The target is an RNA-binding S4 domain-containing protein from Synechococcales.

Target sequence: MAVRFELRPVAELALPAPRPQRDLHTVEASQRLDAVASAGFGLSRNRMATLIREGAVRINWKVVTSPSRELAVGERVQLEGRGELRVEGVSETKRGCWRIHLIRS

Starting binder sequence: MTFEEWLARLPGSEAREIMARIREVREKLEAGEPFDVVRSFRLPNGDPAQLFRLAGHLFLFIPKDDELTIIVLLQ

In silico complex, binder last:
């Protein structure tokens, strides 16, 4: 990965105000990106998979195009135009599903 | 002024901390691993950006394509 440096006066950048955060809790059959992100962003699984394959989704700043990529605690998922999800917690339920705590911003 | 010239004006300990942190972030970004940030947001052109404070200085990291642009925000 190539690195490029710039210097800019802070006054030249209009940094946006921090976006509100909210907690979301969901139960999914798996920790797959398409399952978790569809729940977190409020989209259908099919729509989410399409966006992932189109390159609209990043995990930890890296574009990911595999809907089956598994998410782990601490990871950040960004969707163009919809914001970011952070995985705060993952635990297995009695029925073998996954309870997932997300922060959406 | 260039980044190298700016960095050379800092105390050696600050310069080393900055470069070590930049290396760490680049490595985690290449590996797809999580890393802590001060704030995530989008620039007006839609690009994702991450704000960091390193050795008391503000940095903006903008990963796009296979390039990482690092902007020192001068006071």

Every structure and binding outcome described here is a computed prediction, and none has been measured.

## Mutant 1: I70V

I70V, in the binder's fourth strand, has a neutral predicted influence on binding. Ile70 forms backbone hydrogen bonds with target Arg4 and Glu6 and rests against target Val3 and Phe5. The shorter valine loses Val3 but keeps the rest, which apparently suffices. The starting design remains the parent, on which the next mutant is built.

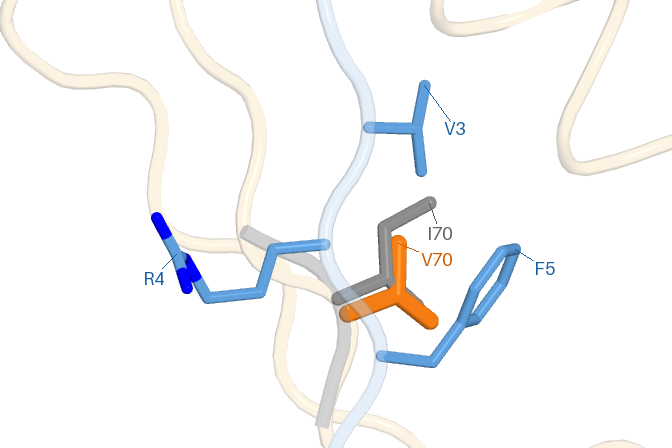
I70V near target Val3, Arg4 and Phe5, with the old side chain gray, the new one orange and target residues blue. These views use one predicted model apiece and draw its polar contacts as dashes; the discussion ignores those that don't recur across predictions.

## Mutant 2: I71T

With I71T, predicted binding is essentially unchanged from the parent. Threonine keeps this fourth-strand position against target Glu6 and Arg8 and adds a hydrogen bond to Glu6. That bond may only repay the cost of displacing water, and isoleucine stays.

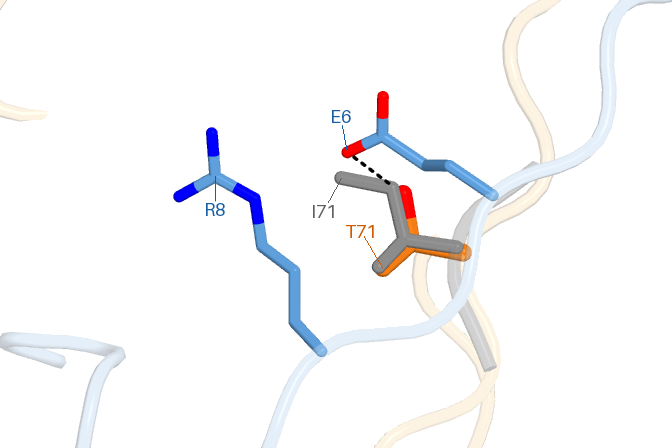
I71T beside target Glu6 and Arg8.

## Mutant 3: F41N

F41N is predicted to be about indistinguishable from the parent. Phe41, in the binder's first strand, touches target Leu15 and Pro16, whereas asparagine reaches only Pro16. The ring seems dispensable, but the change is not kept.

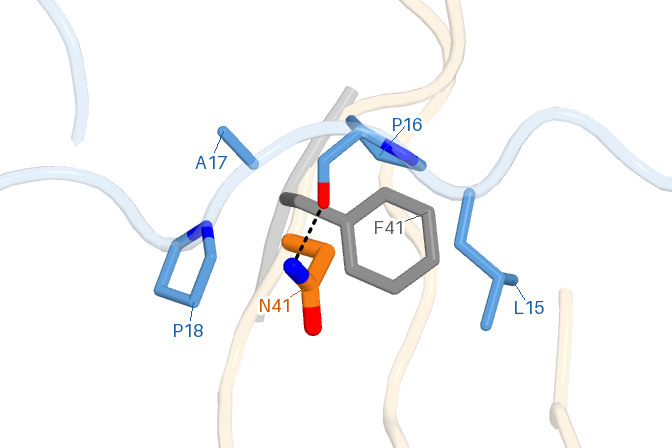
F41N with target Leu15 through Pro18.

## Mutant 4: F3N/E30P

Predicted affinity is reduced after F3N/E30P, and the pair is discarded. In the parent, Phe3 of the first helix covers target Phe5 and Leu7, while Glu30 of the second hydrogen-bonds to target Met1 and Lys62. Asparagine removes nonpolar surface and proline can distort a helix. Either could be responsible, and the mutant cannot be placed reliably on the target.

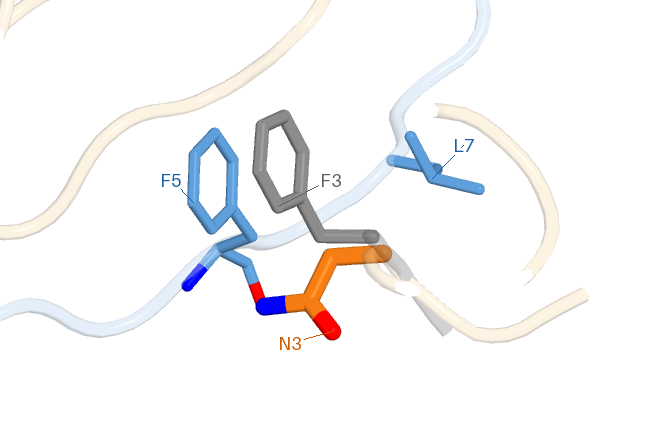
F3N with target Phe5 and Leu7.

## Mutant 5: L68F

L68F, in the fourth strand, is predicted to disfavor binding. Binder Leu68 lies against target Met1 and pairs its backbone with target Ala2 and Arg4. A bulky ring might crowd this pairing, although the modelled complex is too uncertain to show it. Leucine stays.

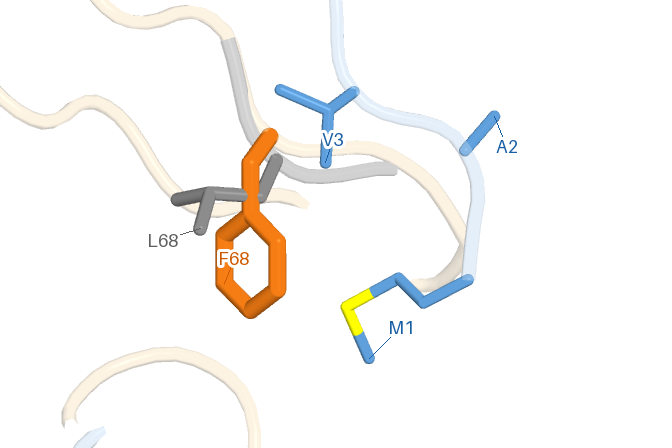
L68F near target Met1, Ala2 and Val3.

## Mutant 6: R26K

Relative to the parent, R26K leaves computed binding about the same. Arg26, in the binder's second helix, touches target Val3, and lysine touches both Val3 and Met1. These long, positive side chains appear interchangeable here, and arginine is retained.

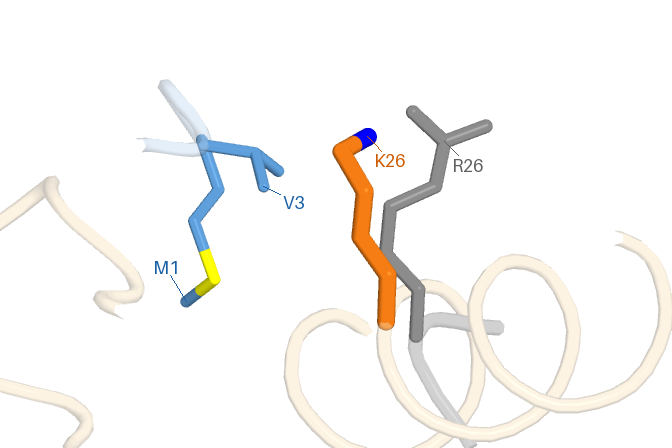
R26K beside target Met1 and Val3.

## Mutant 7: L73M

L73M is expected to bind more tightly than the parent and is carried forward. Both side chains extend from the fourth strand to target Val10 and Leu13. Flexible methionine may fit this nonpolar patch better in this parent, but the contacts do not explain the gain; binder Glu67 even loses its salt bridge to target Arg4.

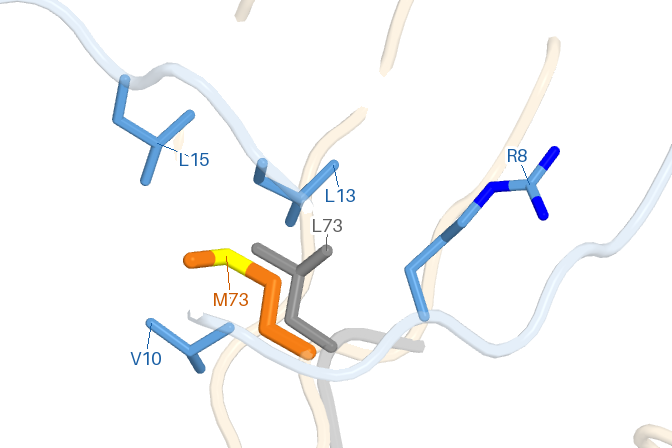
L73M among target Arg8, Val10, Leu13 and Leu15.

## Mutant 8: L54A

Modelled affinity after L54A is essentially unchanged. Neither residue at this second-strand position makes lasting contact with the target, which may be why trimming it matters little. The parent keeps leucine.

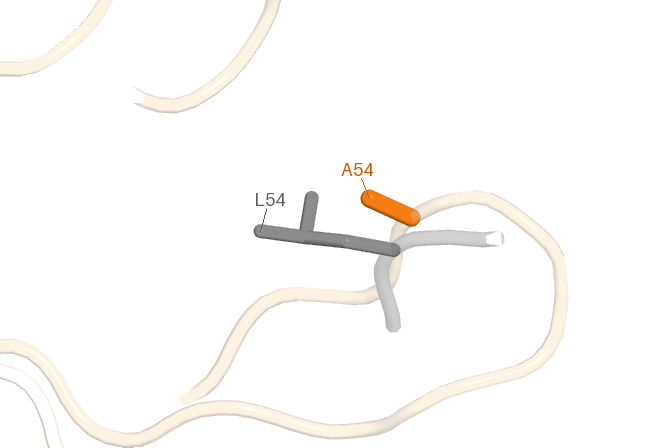
L54A, with no target residue close enough to draw.

## Mutant 9: A49S

A49S, also in the second strand, has a neutral predicted effect and is set aside. Neither alanine nor serine steadily engages the target. Elsewhere, binder Glu67 regains its salt bridge to target Arg4, while binder Arg39 loses a hydrogen bond to the backbone of target Pro16.

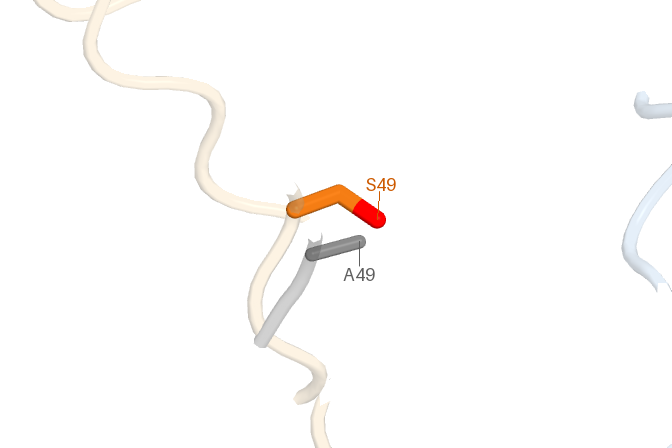
A49S, with no target residue within drawing range.

## Mutant 10: I22N/P48I

With I22N/P48I, predicted binding deteriorates, and neither change is kept. In the parent, Ile22 of the second helix meets target Phe5, and Pro48 of the second strand grazes target Trp61. A polar amide may suit Phe5 poorly, but the mutant has no dependable binding geometry, and the two effects cannot be separated.

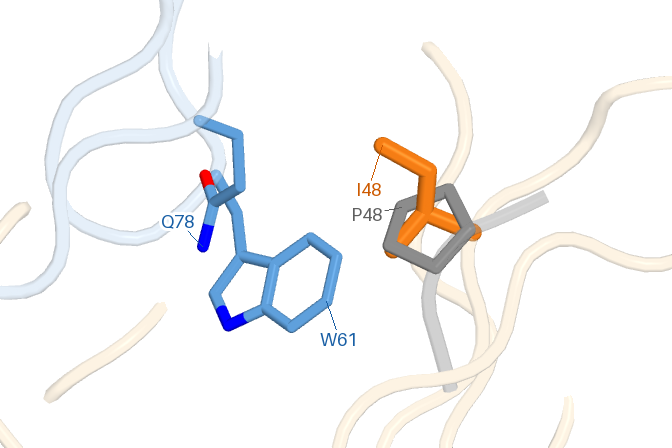
P48I near target Trp61 and Gln78.

## Mutant 11: P63N

P63N is predicted to bind more tightly and becomes the parent. Pro63, in the binder's third strand, only brushes target Trp61, and asparagine makes similarly faint contact with Trp61 and target Met1. The benefit may be indirect: binder Arg26 now reaches target Met1 and binder Ile71 regains target Glu6, although binder Glu67 leaves target Arg4.

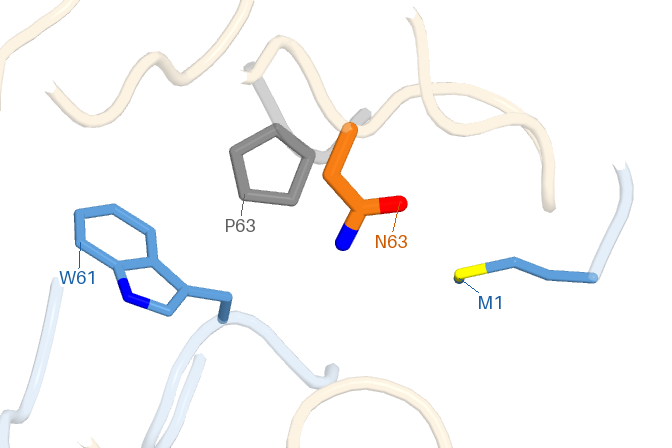
P63N with target Met1 and Trp61.

## Mutant 12: I22V/Q50G

Predicted affinity is greatly improved after I22V/Q50G, and both changes are adopted. Binder Ile22 only skims target Phe5 in this parent, whereas valine settles against it. In the second strand, Gln50 lies against target Trp61, which glycine hardly reaches.

New contacts appear around the first strand: binder Val37 meets target Trp61, binder Ser40 hydrogen-bonds to target Gln78, and binder Arg42 touches target Glu80. Removing the glutamine side chain may make room for the large indole ring and let the surfaces close, but neither change is tested alone.

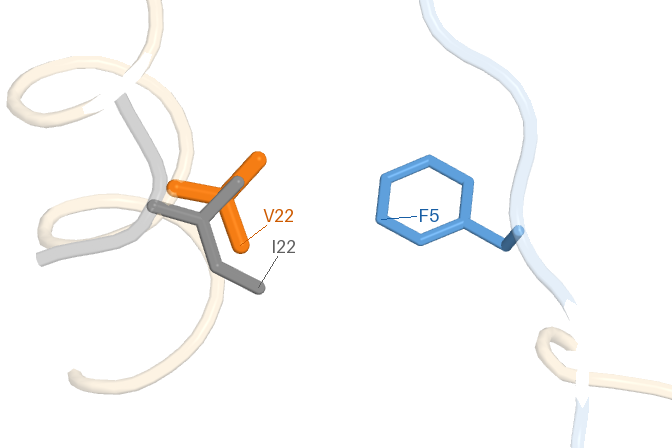
I22V beside target Phe5.

## Mutant 13: N63P

N63P, a reversion, is predicted to favor binding and is kept. In this parent, Asn63 hydrogen-bonds through its backbone to target Arg58 and through its side chain to the backbone of target Trp61. Proline trades these bonds for packing against Trp61, and binder Arg26 recovers contact with target Met1. The preference at position 63 has reversed since I22V/Q50G, perhaps because the proline ring can now meet the indole fully.

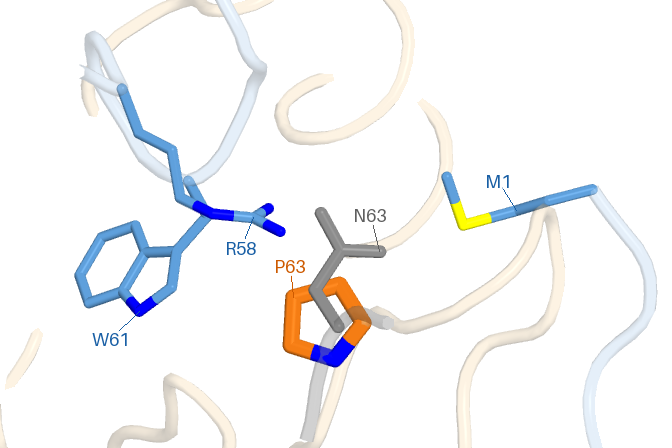
N63P among target Met1, Arg58 and Trp61.

## Mutant 14: A49S

With A49S on the present parent, predicted binding improves, and serine is carried forward. Both residues form a backbone hydrogen bond to target Trp61, so the contacts do not explain the gain. Position 49 now belongs to the interface, however, which may be why a previously neutral change matters.

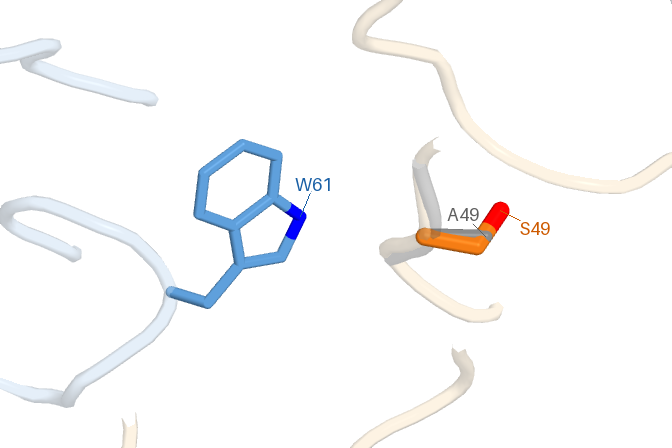
A49S beside target Trp61.

## Mutant 15: S40M

S40M is expected to bind far more loosely than the parent and is rejected. Ser40, in the binder's first strand, sits against target Trp61 and Arg76 and hydrogen-bonds to target Gln78 and Glu84. Methionine touches the same residues but makes neither bond, probably leaving polar groups covered without partners.

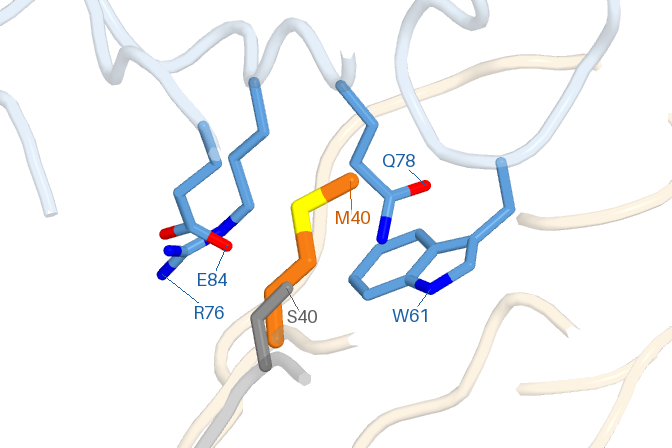
S40M among target Trp61, Arg76, Gln78 and Glu84.

## Mutant 16: L51I

L51I, in the second strand, has little predicted influence on binding. Leucine rests on target Leu15, whereas isoleucine scarcely reaches it, and binder Met73 loses that contact too. Looser packing here seems tolerable, and the parent stands.

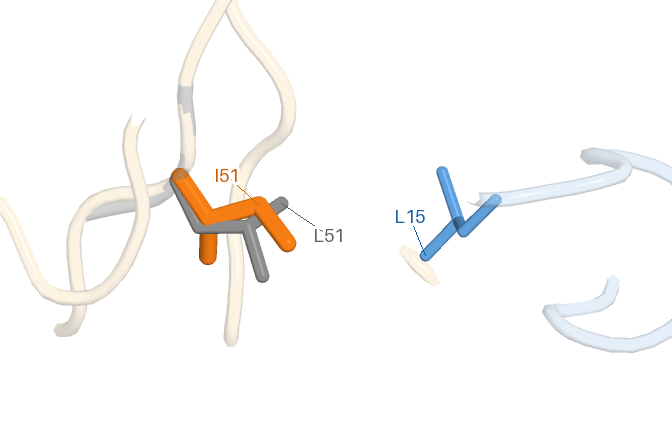
L51I beside target Leu15.

## Mutant 17: L51W

With L51W, computed binding deteriorates, so leucine stays. Tryptophan still touches target Leu15, but binder Ser40 loses its hydrogen bond to target Gln78, and binder Ile70 and Met73 lose target Val3 and Leu15, respectively. Since isoleucine is tolerated, excess bulk that shifts the interface is a plausible cause.

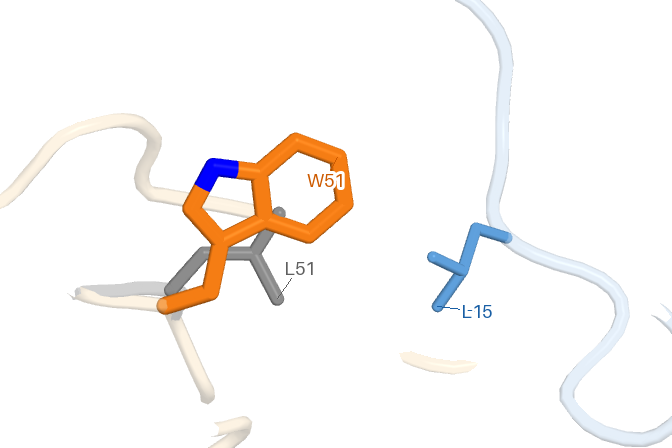
L51W beside target Leu15.

## Mutant 18: M73L

M73L is predicted to be about indistinguishable from the parent, which keeps methionine. Leucine retains target Val10 and Leu13 but loses Leu15, while binder Arg39 gains a hydrogen bond to the backbone of target Ala17. Methionine's earlier advantage thus seems to depend on the surrounding sequence.

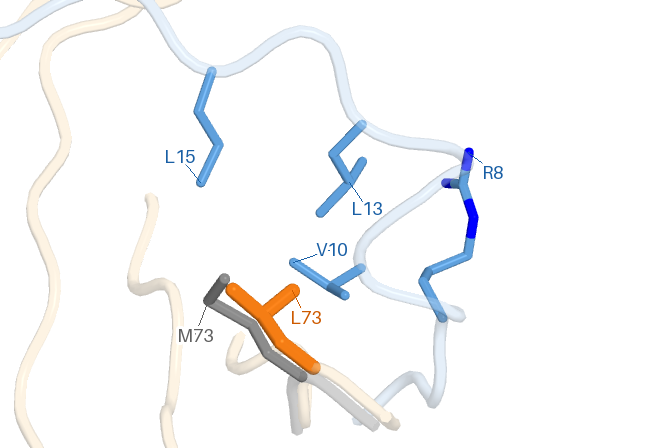
M73L among target Arg8, Val10, Leu13 and Leu15.

## What the predictions favor

The best design is mutant 14, which carries I22V/A49S/Q50G/L73M. Its interface is confidently modelled, and its predicted binding is far better than that of the starting design.

Final binder sequence: MTFEEWLARLPGSEAREIMARVREVREKLEAGEPFDVVRSFRLPNGDPSGLFRLAGHLFLFIPKDDELTIIVMLQ

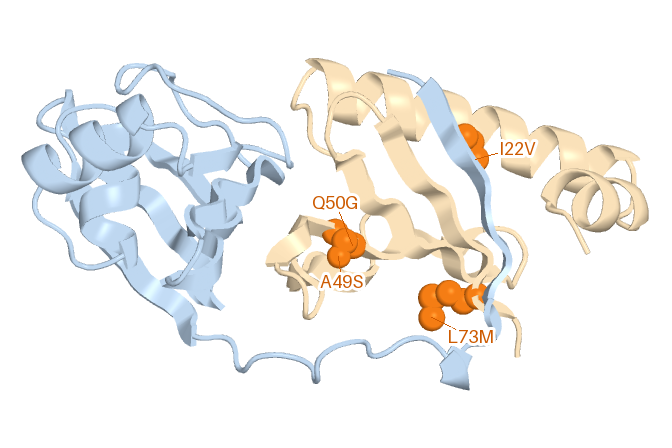
The final complex, with the target pale blue, the binder pale orange and side chains that differ from the start as orange spheres.

The predictions favor a binder strand whose backbone, at positions 68, 70, 72 and 74, pairs with the target between Ala2 and Val10. Moderately sized nonpolar side chains suit this strand: leucine at 68, isoleucine or valine at 70, and methionine or, in the final setting, leucine at 73. From the helices, binder Phe3, Trp6 and Val22 supply nonpolar cover for target Phe5 and Leu7.

Around target Trp61, the favored binder has Gly50 (tested only with Val22), Ser49 and Pro63, with Val37 against the tryptophan. Position 40 is best served by a small hydrogen-bonding side chain facing target Gln78 and Glu84.

The changes to avoid are methionine at binder position 40, phenylalanine at 68, tryptophan at 51, and the pairs F3N/E30P and I22N/P48I. Preferences at positions 49, 63 and 73 shift with the parent, so they are worth retesting whenever the interface changes.